Designing a nanobody against cytochrome b-c1 complex subunit 7

How can one binder complement a surface that mixes greasy helical side chains, exposed backbone and an acidic loop? Nonpolar groups favor burial, while polar groups need new partners when they give up water. This site on cytochrome b-c1 complex subunit 7 sets both problems for a nanobody and its binding loops, CDR1, CDR2 and CDR3.

Target sequence: MSAPHFASFIIKRPWLYRVFEPISKWYTNAAGYRKLGLKADDLIPEESDIVLQALKRLPPKEAYDRIFRIRRAVQCSVSHQLLPREEQTKPEEDVEYLGPIIREIEAEAKERADLESLSIKKRH

Starting nanobody: QVQLQESGGGLVQAGGSLRLSCAGSGRTSGLLTMAWFRQAPGKEREFVSSIHLLTGDAVYRDSVKGRFTIARDNAANAVYLQMNSLKPEDTAVYYCAAWSLLDRRLYWGQGTQVTVSS

The predicted pose of the binder on its target:
């Protein structure tokens, strides 16, 4: 289950390849993050401007729920405990909520770059 | 913030063994995963192994399965990589990495050189 799903996981989330390619295999230990109540998108490092912009676009409820999940997981880590099984993230709850926003921002940046290239050619 | 320090690298003959250590200091309570990467001259940094600090689940690059073993020591805030049956193609600088859930950032060590002579 865990190891065989890594390639499938990456194929379904191509943005993960772009943002975390050199490290993507290691931090997506299968199901380990779900045992702490996390979603896969909670693990995206907050190091790039694109990710930081994406976080600002989250609906308020999603932004709050994300912080709650992370804080709860930190408490589990500190106490060396997992969440009770009924509270662990179920596969159907592990939705891609941040990846789509990241892709939108990437598309906007590419579109802006293409338009700026055309403007430079027209103007002297 | 987290500082990582690797040790245990060196020169070894093919077929030999080495044990790498990575000690974490600073705000280590938020670390979720620690890992080893390596980089040979002229090549990109590549994943070697990782371990989940809470569950103990380990992942290995296919080319090192059965030869390398990653282990954790939570009391020492450290991870180890036991490398057996070393081959010349294992020659690289080995880097420790740690993913902090608390900081939501990835931290890197400075690296330790491993050289396997034929």
């Amino acid at each position: 289950m865990s190891a065989p799903h890594f390639a499938s996981f990456i194929i379904k989330r191509p943005w993960l390849y772009r943002v975390f390619e050199p490290i993507s295999k290691w931090y997506t230990n299968a199901a380990g993050y779900r045992k702490l109540g996390l979603k896969a998108d909670d693990l995206i490092p907050e190091e790039s401007d694109i990710v930081l912009q994406a976080l600002k676009r989250l609906p308020p409820k999603e932004a709050y729920d994300r912080i709650f999940r992370i804080r709860r997981a930190v408490q589990c880590s500190v106490s060396h405990q997992l969440l009770p099984r009924e509270e662990q993230t179920k596969p159907e709850e592990d939705v891609e909520y941040l990846g789509p926003i990241i892709r939108e921002i990437e598309a906007e940046a590419k579109e802006r770059a293409d338009l700026e290239s055309l403007s430079i050619k027209k103007r002297h | 913030q987290v500082q990582l320090q690797e040790s245990g690298g060196g020169l070894v003959q093919a077929g030999g063994s080495l044990r790498l250590s990575c000690a974490g200091s600073g705000r280590t309570s938020g670390l979720l995963t620690m890992a080893w990467f390596r980089q040979a001259p002229g090549k990109e940094r590549e994943f070697v192994s990782s371990i989940h600090l809470l569950t103990g689940d380990a992942v290995y690059r296919d080319s090192v399965k059965g030869r390398f073993t990653i282990a954790r020591d939570n009391a020492a805030n450290a991870v180890y990589l036991q490398m057996n049956s070393l081959k010349p193609e294992d020659t690289a600088v080995y880097y420790c990495a740690a993913w902090s859930l608390l900081d939501r950032r990835l931290y890197w060590g400075q690296g330790t050189q491993v050289t396997v002579s034929s």

Every structure and outcome here is a computed prediction, untested by experiment. Numbering runs sequentially along each chain and follows no antibody scheme. Each design is compared with the parent sequence, meaning the best so far, and changes are carried forward only where stated.

1. Is Leu32Tyr/Met34Tyr deleterious to binding? In CDR1, Leu32 grazes target Leu36 and Leu43, while Met34 has no steady contact. Yes, severely so in the prediction. No reliable pose emerges, so contacts cannot explain it, though the rings may be too bulky.

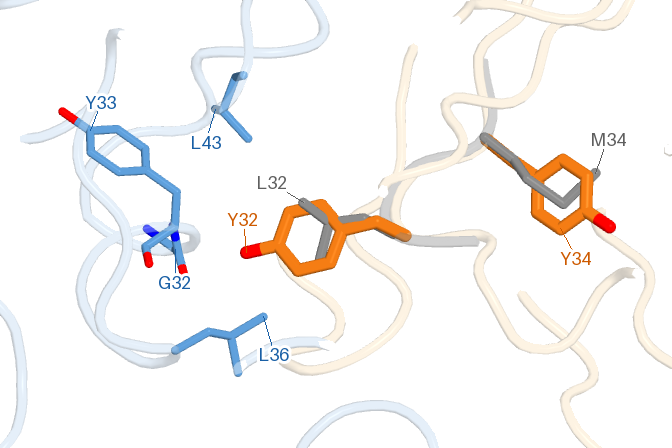
Leu32Tyr/Met34Tyr is laid onto the parent pose, with old side chains gray, new ones orange, and target residues including Leu36 and Leu43 blue. The close-ups each come from a single predicted structure, whose polar contacts are dashed; the description keeps to bonds found in a majority of the models.

2. What happens to affinity with Trp99Phe/Arg104Gln in CDR3? Trp99 hydrogen-bonds to the backbone of target Leu43, and Arg104 forms a salt bridge with target Glu46 near the like-charged Arg66. Predicted affinity holds steady. Phe99 meets target Tyr27, Leu43 and Pro45, and Gln104 retains a backbone hydrogen bond to Glu46. Added packing and relieved repulsion may offset the lost polar interactions.

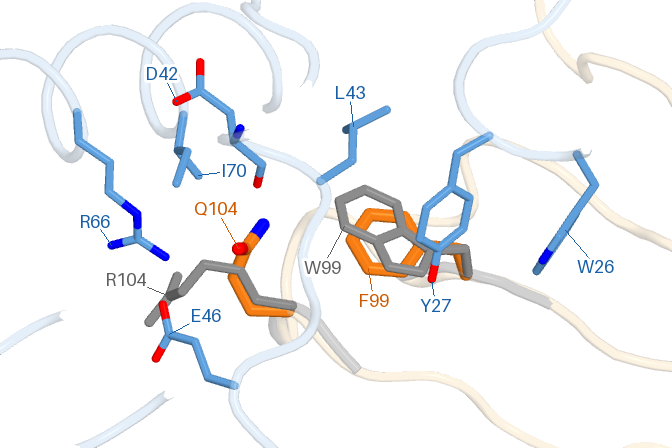
Trp99Phe/Arg104Gln is shown with target Tyr27, Leu43, Glu46 and Arg66.

3. Is His52Phe, at a CDR2 position resting on target Gly32, better, worse or the same? Better, by prediction, and it is kept. In a shifted pose, Phe52 covers target Ala31 and Gly32, and binder Asp57 gains a salt bridge to target Lys35. A nonpolar ring plausibly suits the surface over these small residues.

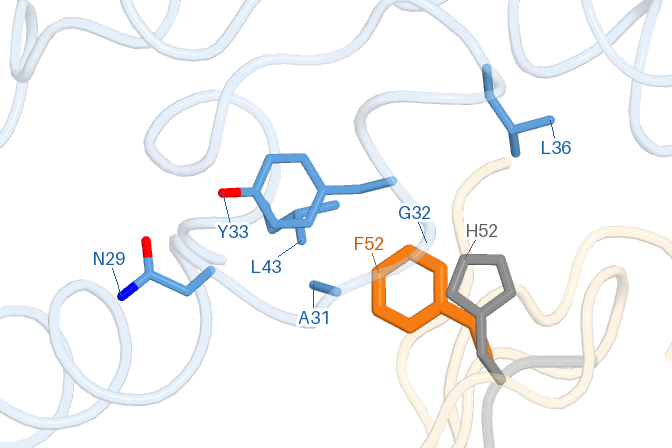
His52Phe is shown with target Ala31, Gly32 and Tyr33.

4. How should Leu54Val/Trp99Phe rank? Leu54 in CDR2 touches target Leu36, His80 and Leu82, while Trp99 lies along target Leu43 to Pro45. Its predicted binding ranks above the parent sequence, and both changes stay. Val54 meets target Leu36, Ser77 and His80, and Phe99 keeps Leu43 and Pro45. Smaller side chains may seat the binder better, though neither change is tested alone.

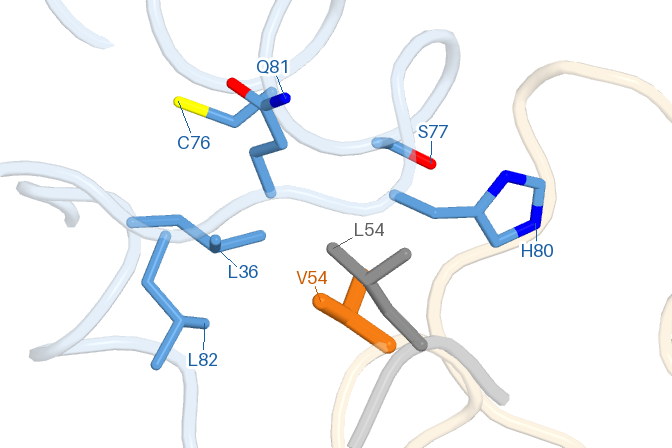
Leu54Val is shown with target Leu36, Ser77, His80 and Leu82.

5. Does Ser29Asp/Thr55Gly make a weaker binder? Ser29 in CDR1 brushes target Ser77 and Val78, and Thr55 in CDR2 rests on target Leu82. It is predicted to be stronger, in fact, and both are kept. The Asp29 backbone hydrogen-bonds to Ser77, Gly55 only skims Leu82, and binder Phe47 gains contact with target Trp26. The benefit may come from the shifted pose as a whole.

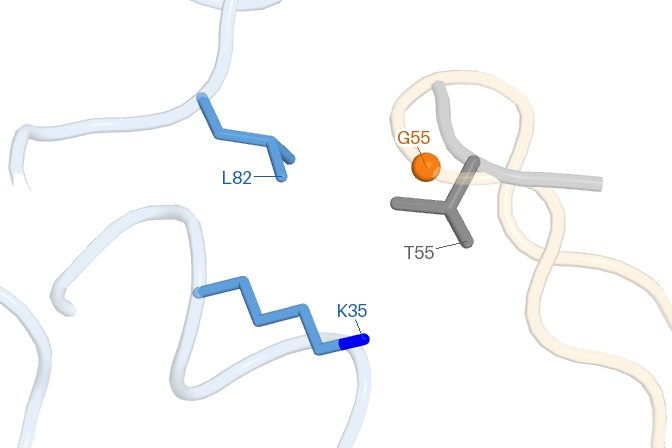
Thr55Gly is shown with target Lys35 and Leu82.

6. Is Gly30Asp deleterious, given that this CDR1 glycine hardly reaches target Ser77? No, it is predicted to be neutral. Asp30 only grazes target Val74 and Ser77, so its charge probably stays in water.

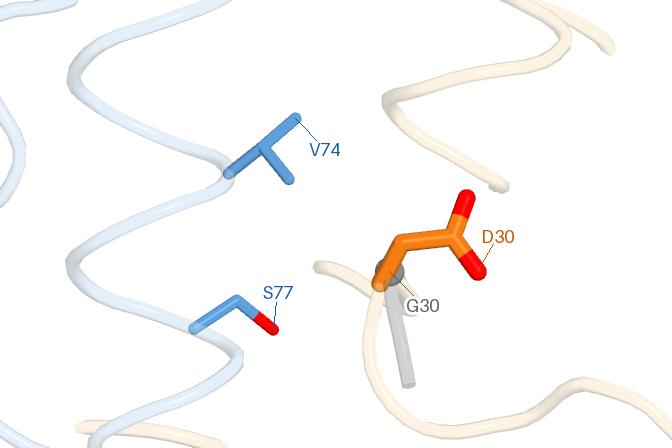
Gly30Asp is shown with target Val74 and Ser77.

7. What happens with Val54Trp, where valine now sits among target Leu36, His80, Gln81 and Leu82? Predicted affinity falls sharply. Trp54 reaches target Cys76 and Ser77, but the binder shifts, losing its salt bridge to Lys35 and the hydrogen bond from its Leu31 backbone to Ser77. The large ring seems to lever other contacts apart.

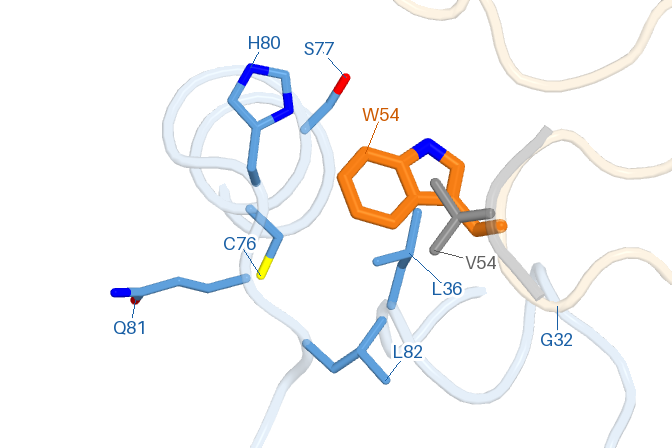
Val54Trp is shown with target Leu36, Cys76, Ser77 and His80, the old binder laid onto the new pose.

8. Is the subtler Val54Ile/Leu102Ile better, worse or the same? Val54 occupies that same patch, and Leu102 in CDR3 leans on target Val74. Predicted binding is worse. Ile54 keeps most of its neighbors, but Ile102 scarcely reaches Val74, and binder Leu31 again loses its hydrogen bond. Either extra bulk or altered branching could be responsible.

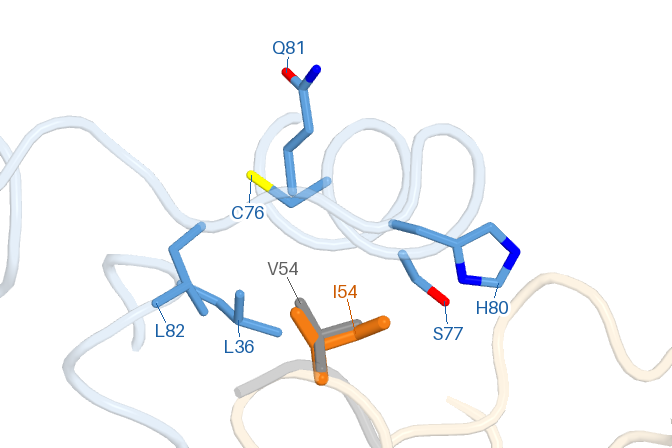
Val54Ile is shown with target Leu36, Ser77, His80 and Leu82.

9. How should the reversion Phe52His/Phe99Trp rank? Phe52 covers target Gly32 and Tyr33, and Phe99 touches target Leu43 and Pro45. Modelled binding ranks far below the parent sequence. His52 hydrogen-bonds to the Gly32 backbone and Trp99 keeps both neighbors, but the pose shifts. As design 3 suggests, a nonpolar ring at 52 may be worth more than a hydrogen bond, although Trp99 could share the blame.

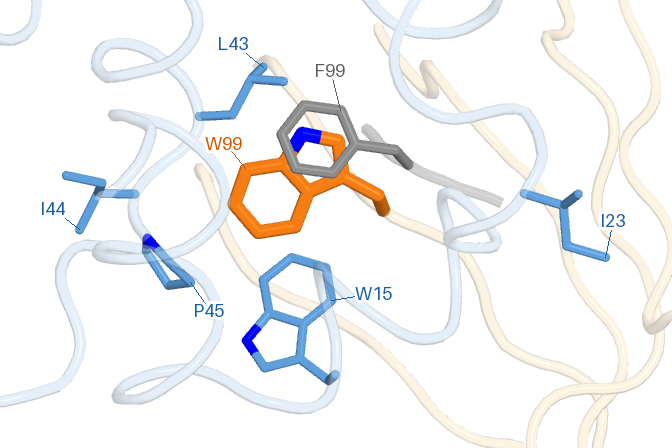
Phe99Trp is shown with target Leu43, Ile44 and Pro45.

10. Does Asp103His/Leu106Ile in CDR3 weaken the binder? Asp103 skims target Glu46, while Leu106 touches target Pro45 and hydrogen-bonds through its backbone to Glu47. Yes, it is predicted to be weaker. Ile106 preserves those contacts, His103 finds no steady partner, and binder Leu102 leaves target Val74, perhaps because the loop is disturbed.

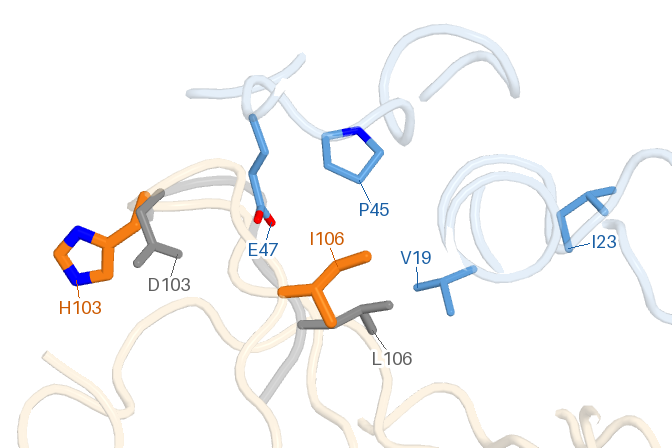
Asp103His/Leu106Ile is shown with target Ile23, Pro45 and Glu47.

11. Is Ser50Asn/Leu106Ile deleterious? Ser50 in CDR2 just brushes target Trp26, and Leu106 still meets target Pro45 and Glu47. No, it is predicted to be advantageous, and both are kept. Asn50 lies against Trp26 and hydrogen-bonds to its backbone and to target Asn29, while Ile106 adds target Trp26 and Tyr27. Given design 10, the longer polar reach of asparagine is a likely contributor, but the two changes may cooperate.

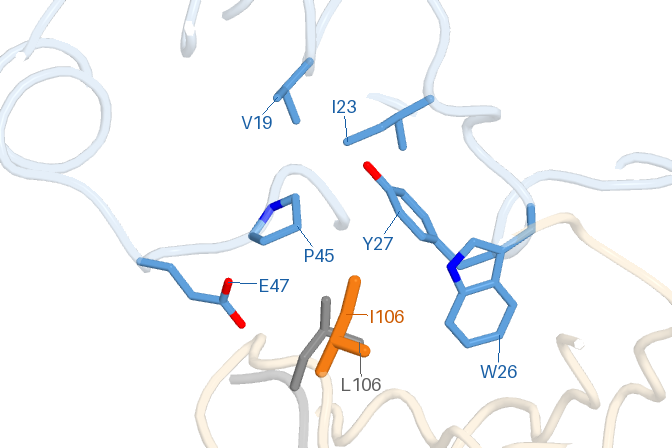
Leu106Ile is shown with target Trp26, Tyr27, Pro45 and Glu47.

12. What happens with Asp103Glu/Arg105His, where Asp103 grazes target Glu46 and Arg105 lies against target Glu47? Computed affinity falls steeply. Glu103 has no steady contact, and although His105 hydrogen-bonds to Glu47, binder Thr33, Phe99 and Ile106 all leave target Tyr27. The new bond apparently cannot repay that lost packing.

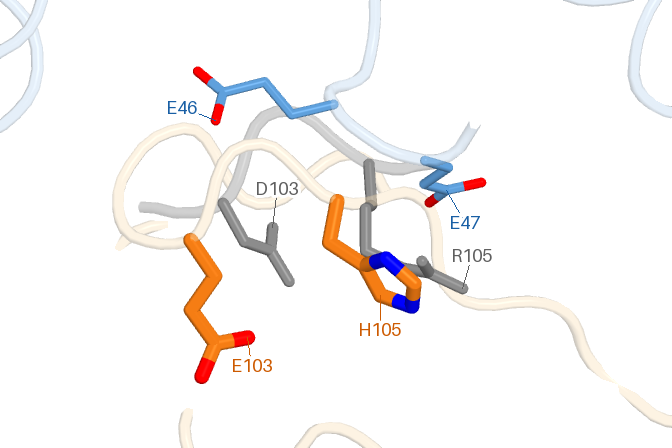
Asp103Glu/Arg105His is shown with target Glu46 and Glu47.

13. Is Leu32Phe/Ile106Phe better, worse or the same? Leu32 touches target Leu43, and Ile106 sits against target Trp26, Tyr27 and Pro45. Far worse, by prediction. Phe32 adds target Tyr33 and Leu36, but Phe106 loses Trp26 and Tyr27 as the pose moves. One or both rings probably fit poorly in spaces that suit branched side chains.

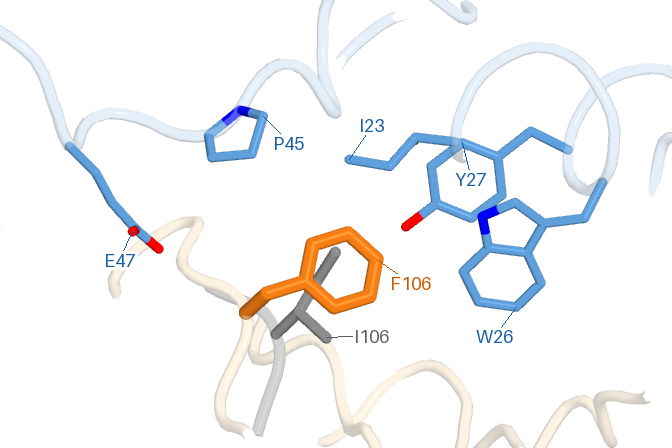
Ile106Phe is shown with target Trp26, Tyr27 and Pro45.

14. How should Ala98Val/Leu101Pro rank? In CDR3, Ala98 skims target Trp26, and Leu101 nestles among target Leu38, Ala73 and Val74. Predicted binding lies far below the parent sequence. Pro101 keeps only Val74, Val98 has no steady contact, and binder Ala35, Phe37 and Asn50 lose their packing against Trp26. Proline may both underfill its site and bend the loop, with the role of valine unresolved.

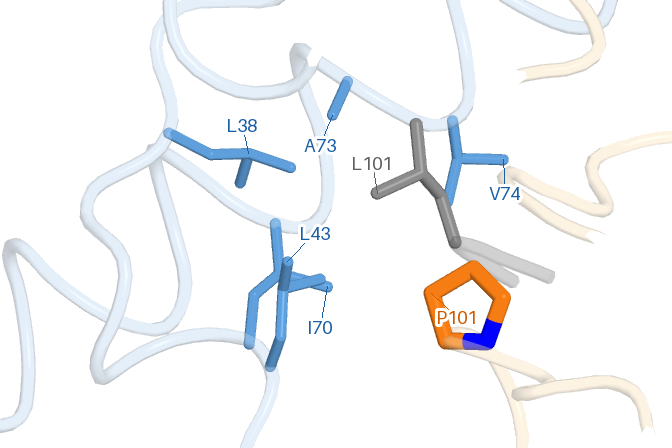
Leu101Pro is shown with target Leu38, Ala73 and Val74.

15. Does Asp29His/Leu53Asp make a weaker binder? Asp29 rests on target Val78, and Leu53 in CDR2 brushes target His80. Yes, much weaker in the prediction. His29 loses steady contact, and Asp53 hydrogen-bonds to target Ser77 while binder Leu31 gives up its own bond there. Drawing a carboxylate out of water may add to the cost.

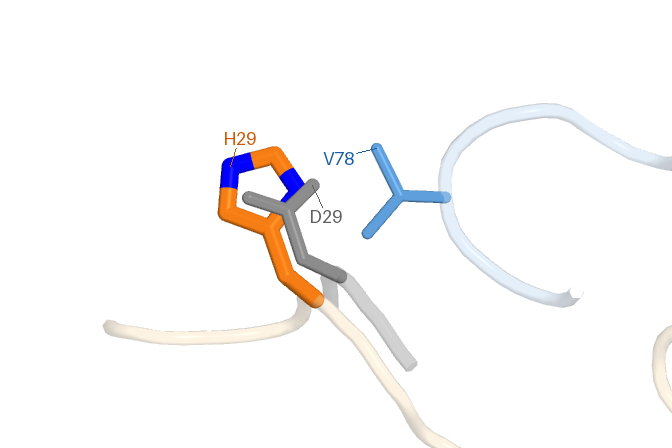
Asp29His is shown with target Val78.

16. Is Val54Gln/Phe99Met deleterious, with Val54 in the patch around target His80 and Phe99 against target Tyr27 and Leu43? Yes, the predicted loss is large. The binder adopts a different pose, with the Gln54 backbone hydrogen-bonded to target Arg71 and Met99 grazing target Val74. Altering both nonpolar anchors probably undoes the earlier fit.

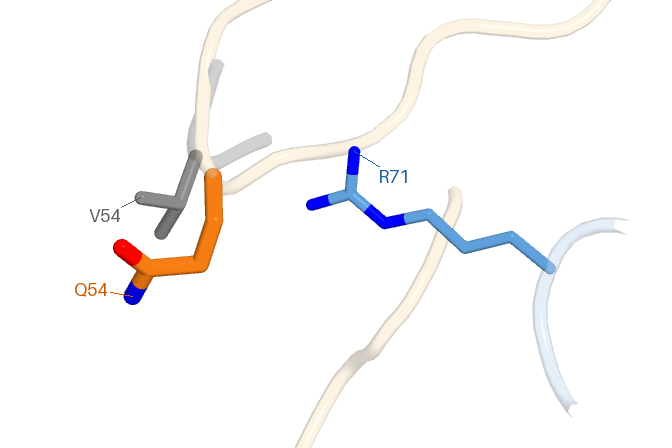
Val54Gln is shown with target Arg71, the old binder laid onto the new pose.

The best overall is design 11, which carries Ser29Asp/Ser50Asn/His52Phe/Leu54Val/Thr55Gly/Trp99Phe/Leu106Ile. It is predicted to bind far better than the starting nanobody, through a confidently modelled interface.

Final sequence: QVQLQESGGGLVQAGGSLRLSCAGSGRTDGLLTMAWFRQAPGKEREFVSNIFLVGGDAVYRDSVKGRFTIARDNAANAVYLQMNSLKPEDTAVYYCAAFSLLDRRIYWGQGTQVTVSS

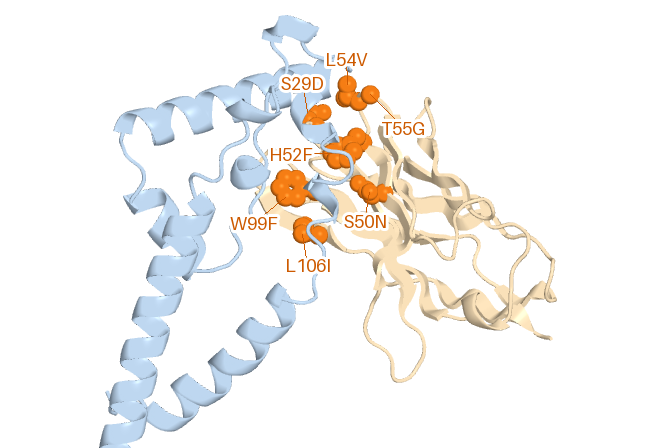
The final complex is shown with the target pale blue, the binder pale orange, and side chains that differ from the start as orange spheres.

What, then, does this target want? The predictions favor closely fitted, mostly nonpolar cover for target Trp26, Tyr27 and Leu43, supplied by binder Leu32, Thr33, Phe99 and Ile106 together with framework Phe37 and Phe47. They also favor a nonpolar ring at binder position 52, a compact valine at 54, and leucines at 101 and 102 against target Val74.

The favored polar contacts link binder Asn50 to target Trp26 and Asn29, Asp57 to target Lys35, the CDR1 backbone to target Ser77, and CDR3 to target Glu46 and Glu47. The clearest thing to avoid is bulk at binder position 54. Paired changes also caution, less directly, against rings at 32 and 106, proline at 101 and replacing Asp103. In these models, a new hydrogen bond is a poor trade when it comes with the loss of established contacts.